Target, a C40 family peptidase from Bacillota (possibly a single domain of it): MGVPYVWGGTAPDGWDCSGYTQYVMKENGITIPRTAVEQYNTGTAVNKTDLKAGDLVFFTTYKPGASHVGFYMGDGKFIHASSAAKEVTINSLSEDYYTQHYIGARRYIQ

Starting binder, a 118-residue nanobody: EVQLVESGGGLVQPGGSLRLSCAASDYISEFIPMGWYRQAPGKGREFVAAIDHSGETYYADSVKGRFTISRDNSKNTVYLQMNSLRAEDTAVYYCAAFDEGRYPRDYWGQGTQVTVSS

The two are predicted to dock like this:
Amino acid sequence: MGVPYVWGGTAPDGWDCSGYTQYVMKENGITIPRTAVEQYNTGTAVNKTDLKAGDLVFFTTYKPGASHVGFYMGDGKFIHASSAAKEVTINSLSEDYYTQHYIGARRYIQ
Amino acid sequence: EVQLVESGGGLVQPGGSLRLSCAASDYISEFIPMGWYRQAPGKGREFVAAIDHSGETYYADSVKGRFTISRDNSKNTVYLQMNSLRAEDTAVYYCAAFDEGRYPRDYWGQGTQVTVSS
Repeated sequence: MGVPYVWGGTAPDGWDCSGYTQYVMKENGITIPRTAVEQYNTGTAVNKTDLKAGDLVFFTTYKPGASHVGFYMGDGKFIHASSAAKEVTINSLSEDYYTQHYIGARRYIQ
Repeated sequence: EVQLVESGGGLVQPGGSLRLSCAASDYISEFIPMGWYRQAPGKGREFVAAIDHSGETYYADSVKGRFTISRDNSKNTVYLQMNSLRAEDTAVYYCAAFDEGRYPRDYWGQGTQVTVSS
């Protein structure tokens, strides 16, 4: 099961990072909370070394706690929606920015 | 490259008010989260307030009910209205913007001093 993309590399209006993750999980039959904070507080904690494709990866940016989230894709990469860029894109967890801001991961897909 | 410039700091008596402004030097997307942090002497930088991509606002417990963050996207400007100021609010206040996209970057202003003293 691959992580679905929004066609054309753009996200629908009104989506943010956690809206994207909620949408993708719903399309795979899994209900998760709407906000990044709730998604971080609800799922099963996963150590960074134990990541599997489909795990949610979380970051802290503009406020304390979980403020940004994406899906781990394997091979150190994650896919996420950026409200600022209005797009779904792929980044590496090894990039300095995302390494500095990483706070943890949660598993919803067993 | 976007530069953030804070203004509106100064000396104020306890119980007083100040309004901080943060202007961006170039266009910044209304969907980029922005916020205010502060740093008192000898302490680390601490969260004060933020406004996210949808306009939802967040506050540190210590300022909730006294401070209000707002954004005027037509002017690329974020404000912090500070009411009922206390001595413990004395700090350098920094504006920040948090671009979490494909080419991610945090933008920080140079800071503006707020001093609350009788």

The site combines a target loop, T61 to P64, the stretch from S82 to N91, and the helical residues Y97, Y98 and H101, along with D16 and H68. The nanobody meets the first loop largely with its framework and CDR2, and reaches the helical part with CDR3. Numbering is sequential along each chain, with no antibody scheme, and target residues are marked as such. Nothing here has been assayed: all structures and effects on binding are model predictions. Each round mutates the reference, the best design up to that point.

Round 1 makes E100T in CDR3, and predicted affinity increases. The glutamate hydrogen bonds to target T61, lies against target T61 and H68, and makes a backbone hydrogen bond to target Y98. Threonine trades these for hydrogen bonds to target S82 from both its backbone and its hydroxyl. A short, neutral polar side chain seems to fit here better than a long acid. E100T enters the reference.

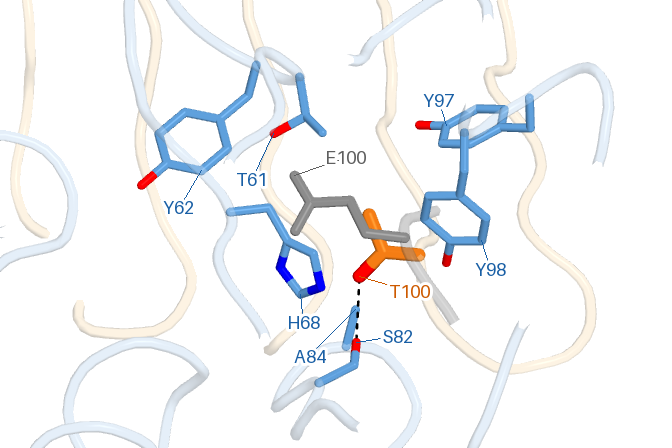
E100T near target T61, H68, S82 and Y98, with the old side chain in gray, the new one in orange and target residues in blue. Dashes in these pictures mark polar contacts in a single prediction; the discussion ignores those that don't recur across predictions.

In round 2, G101N in CDR3 underperforms in silico. Asparagine keeps the backbone hydrogen bond that glycine makes to target Y98 and adds nothing. The contacts do not explain the loss, though the loop may need glycine's small size or backbone freedom. G101 stays.

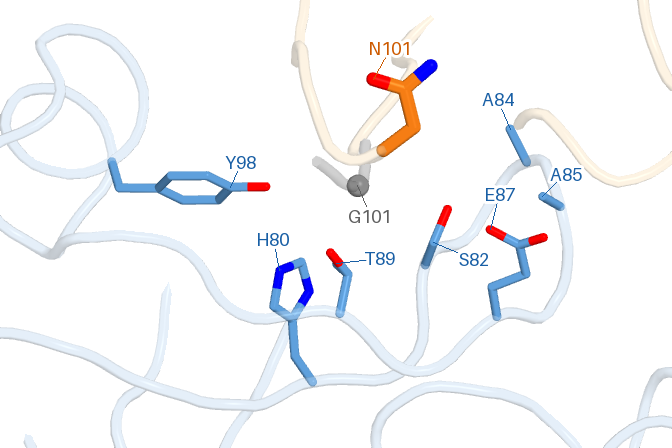
G101N among target S82, A85, E87 and Y98.

D52E, in CDR2, gives a predicted loss in round 3. Both acids rest on target Y62, but the longer glutamate brings its negative charge close to target D16. The neighbouring binder H53 also loses its hydrogen bond to target D16 and its contact with target S83. Charge repulsion is the likely cause, and D52 is kept.

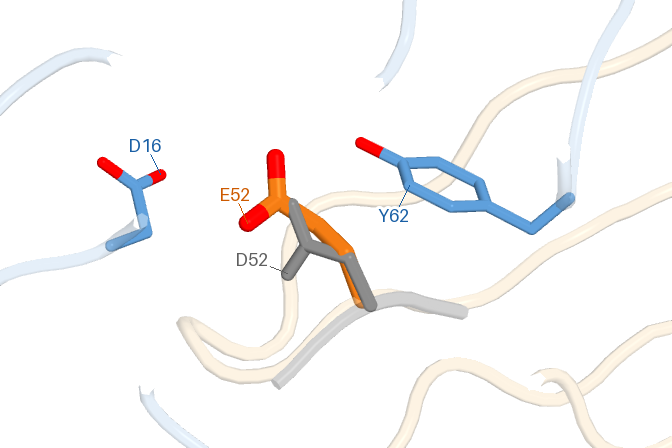
D52E with target D16 and Y62.

Round 4 tries F31Y in CDR1, and predicted affinity is essentially unchanged. Either ring lies against target K86, and the added hydroxyl finds no hydrogen-bond partner on the target. The reference keeps F31.

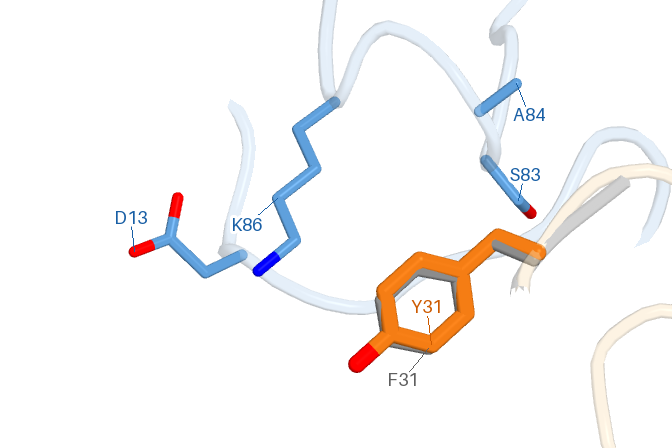
F31Y beside target S83, A84 and K86.

Round 5 combines Y58R+R102A, in CDR2 and CDR3, for a large predicted loss. Y58 contacts target Y62 and K63; arginine leaves the tyrosine and puts a positive charge near the lysine. At 102, alanine retains the backbone hydrogen bond to target N91 but gives up arginine's packing on target T89.

Elsewhere, binder A50 and H53 lose contact with target Y62 and S83, respectively. The backbone of T100 switches its hydrogen bond from target S82 to S83, which binder D99 also engages. Repulsion and lost packing are both plausible causes, but their shares cannot be separated. Neither mutation is kept.

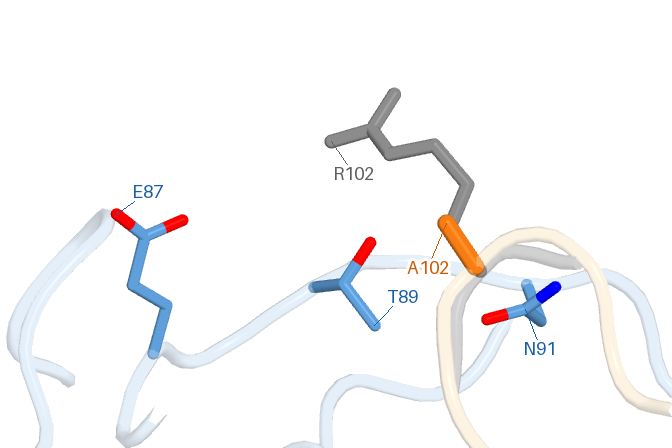
R102A facing target E87, T89 and N91.

With G101T in round 6, predicted affinity decreases. Threonine touches target A85, but the backbone hydrogen bond to target Y98 is gone. Since asparagine keeps that bond and also loses, the simpler inference is that this position accommodates side chains poorly. Glycine remains.

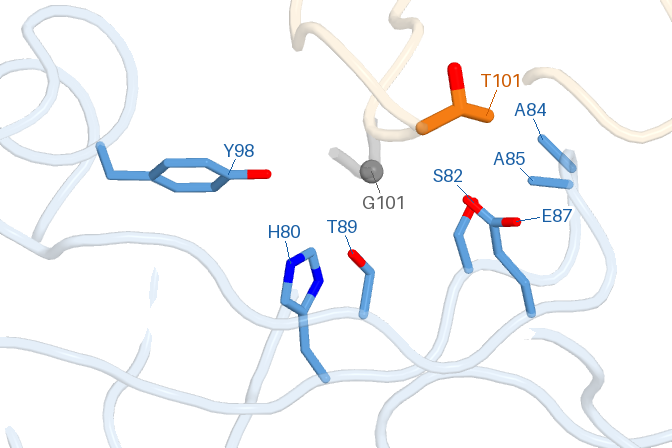
G101T among target S82, A85, E87 and Y98.

Round 7, Y58V, performs about like the reference in silico. Valine still touches target K63 but no longer reaches target Y62, and binder I32 slips off target A84. The aromatic ring at 58 therefore looks dispensable, at least when an uncharged residue replaces it. With nothing gained, Y58 stays.

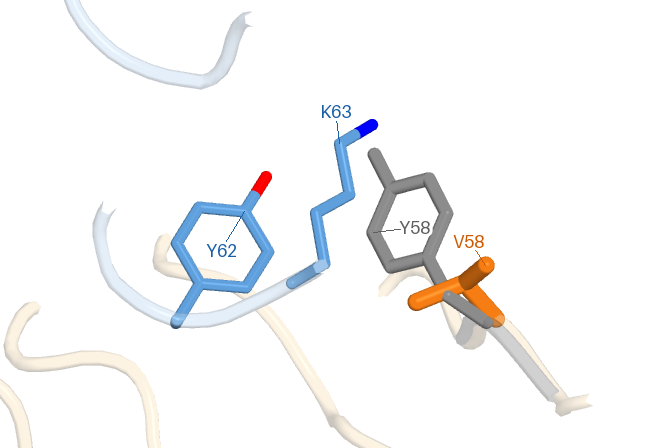
Y58V next to target Y62 and K63.

R102H outperforms the reference in silico in round 8. Histidine preserves arginine's packing on target T89 and backbone hydrogen bond to target N91. It adds side-chain hydrogen bonds to target T89 and to the backbone of target I90, while its own backbone bonds to target E87. The compact ring, able to donate and accept hydrogen bonds, probably matches these strand residues better than a long, flexible cation. The reference now carries E100T+R102H.

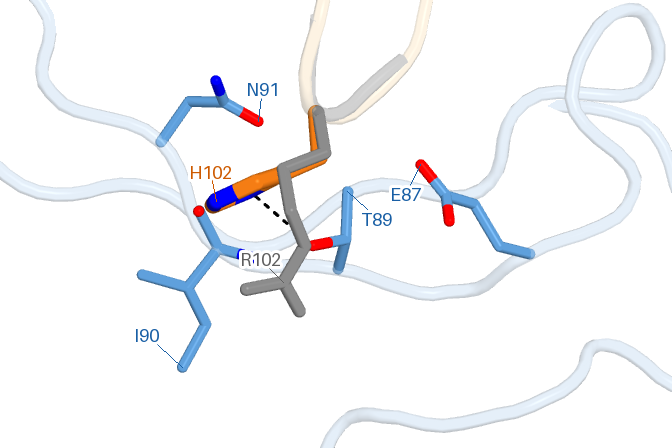
R102H against target E87, T89, I90 and N91.

In round 9, F31M+G101R lowers predicted affinity sharply. Methionine keeps phenylalanine's contact with target K86 and extends to target S83 and A84. Arginine at 101 loses the backbone hydrogen bond to target Y98 and only grazes target S82, E87, N91 and Y98. Binder T100 abandons its bonds to target S82, instead touching target Y97 and bonding through its backbone to target Y98, and I32 leaves target A84.

A bulky residue displacing CDR3 would fit the earlier results at 101, but neither mutation is tested alone. Both are dropped.

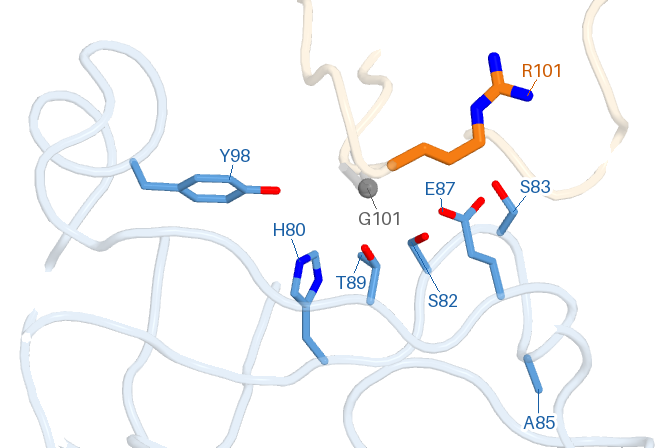
G101R surrounded by target S82, E87, T89 and Y98.

Round 10 makes the reversion T100E, and the result is a predicted loss. Glutamate hydrogen bonds to and packs against target T61 and H68, and binder S29 picks up a bond to the backbone of target A84, but threonine's bonds to target S82 disappear. As in round 1, the pairing with the serine seems worth more than what replaces it. T100 is retained.

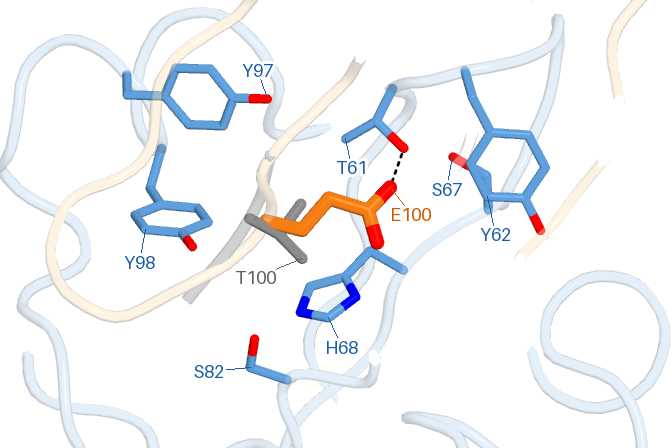
T100E near target T61, H68 and S82.

R105K, in CDR3, leaves predicted affinity level in round 11. Arginine and lysine are both positive and both only brush target Y97, so the interface hardly changes. The reference is unaltered.

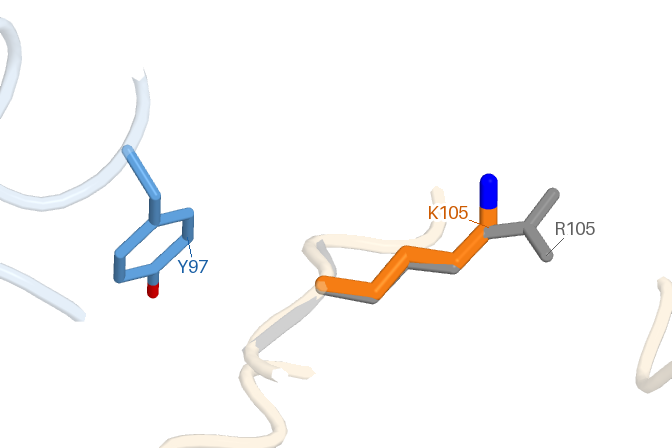
R105K beside target Y97.

Round 12 introduces P104Y in CDR3, and the design underperforms badly in silico. Proline nestles against target Y97 and Y98. With tyrosine the model cannot place the binder reliably, so there are no new contacts to interpret. The larger ring may not fit, or the loop may depend on proline's rigidity. P104 stays.

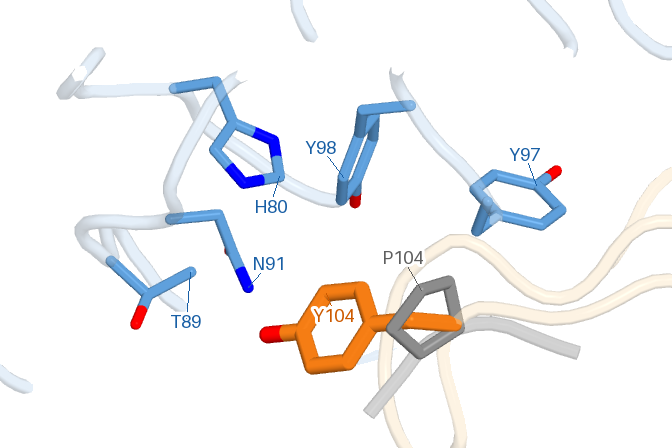
P104Y with target N91, Y97 and Y98.

For D106Y in round 13, the predicted loss is large. This CDR3 aspartate hydrogen bonds to target Y97 and H101 and also lies against that tyrosine. The mutant yields no trustworthy binding geometry. A small carboxylate is well suited to accepting bonds from tyrosine and histidine side chains, a role that a bulky aromatic presumably cannot fill. D106 is kept.

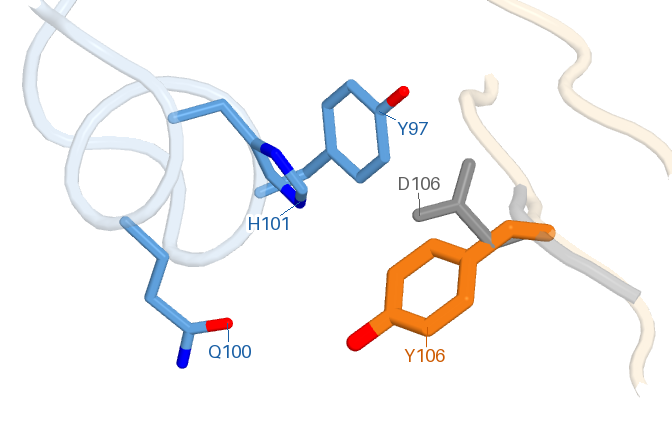
D106Y near target Y97, Q100 and H101.

Predicted affinity decreases steeply with A50L in round 14. This CDR2 alanine touches target Y62, as do binder P33, D52, Y58 and F98. The leucine variant's position on the target is uncertain, but a reasonable inference is that alanine leaves room for the tyrosine ring and leucine crowds it. The mutation is discarded.

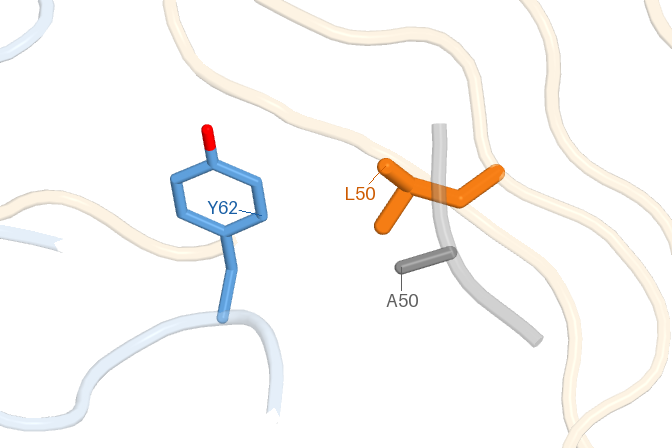
A50L facing target Y62.

Round 15, I32G in CDR1, brings a predicted loss. Isoleucine rests on target A84, whereas glycine makes only glancing contact with target S83 and A84. The effects spread: A50 leaves target Y62, H53 loses target D16 and S83, and T100 gains packing on target T61 and H68 and a hydrogen bond to the latter. Because round 7 loses the contact with target A84 at no evident cost, isoleucine may matter more for supporting the neighbouring binder loops. I32 remains.

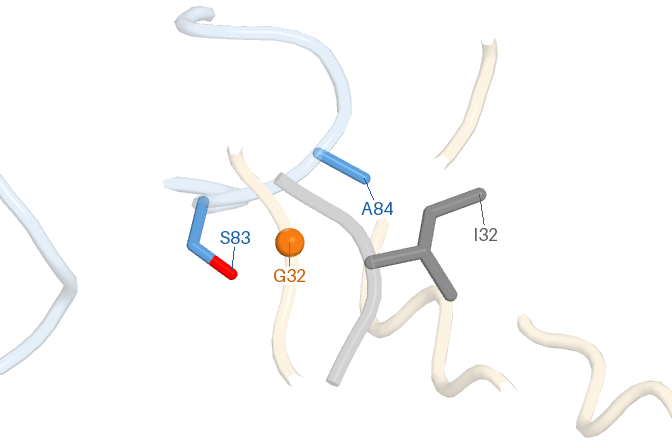
I32G next to target S83 and A84.

Round 16 pairs D99Y+R105K in CDR3 and gives a predicted gain. Aspartate at 99 skims target A84 and A85, and tyrosine skims target A84 and Y97. Lysine at 105, like arginine, hardly reaches target Y97. Binder T100 gains packing on target H68.

R105K alone is neutral on this same reference, which points to D99Y, either by itself or in combination with the lysine. Such light contacts do not explain the gain, although a small adjustment of CDR3 is possible. Both mutations are carried forward.

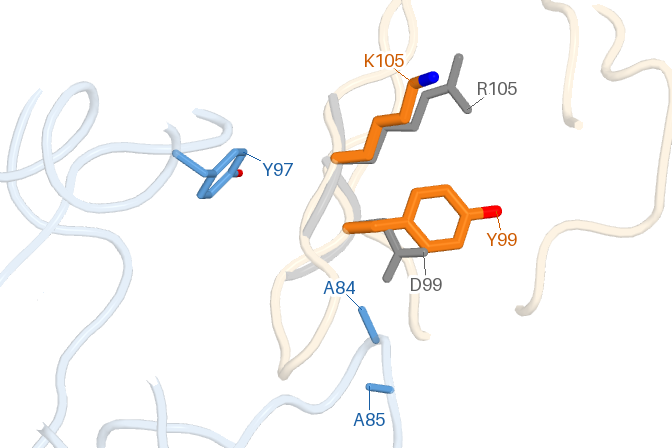
D99Y+R105K with target A84, A85 and Y97.

The best design overall is D99Y+E100T+R102H+R105K, which far outperforms the starting nanobody in silico and has a confidently modelled interface.

Its sequence: EVQLVESGGGLVQPGGSLRLSCAASDYISEFIPMGWYRQAPGKGREFVAAIDHSGETYYADSVKGRFTISRDNSKNTVYLQMNSLRAEDTAVYYCAAFYTGHYPKDYWGQGTQVTVSS

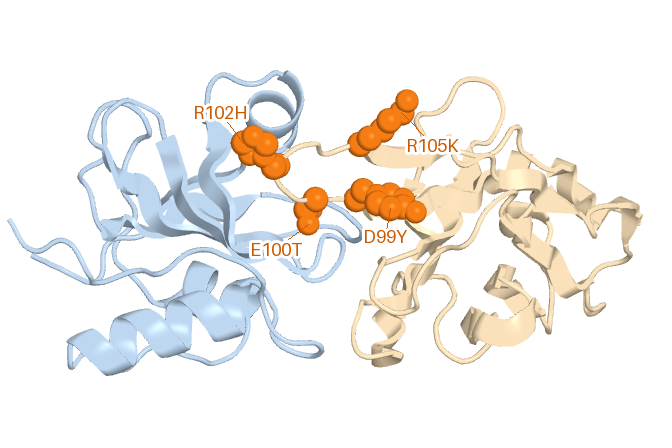
The whole final complex, with the target in pale blue, the binder in pale orange and side chains that differ from the start as orange spheres.

Against this target, the predictions favor a CDR3 with compact side chains and well-placed hydrogen bonds: threonine at 100 for target S82, glycine at 101 for a backbone bond to target Y98, and histidine at 102 for target E87, T89, I90 and N91. The helical patch is best served by proline at 104, against target Y97 and Y98, and aspartate at 106, bonded to target Y97 and H101. Tyrosine at 99 is favored alongside lysine at 105.

Around target Y62, the predictions favor a small alanine at 50 and the shorter acid at 52, with H53 bonded to target D16 and hydrophobic I32 nearby. Binder P33, Y37, F47 and F98 also hold the target's T61 to P64 loop, but are untested. There is some latitude for tyrosine at 31, valine at 58 and either arginine or lysine at 105. The changes to avoid are added bulk at 50, 101, 104 or 106, glycine at 32, glutamate at 100, an acid reaching toward target D16 and, less certainly, a positive charge beside target K63.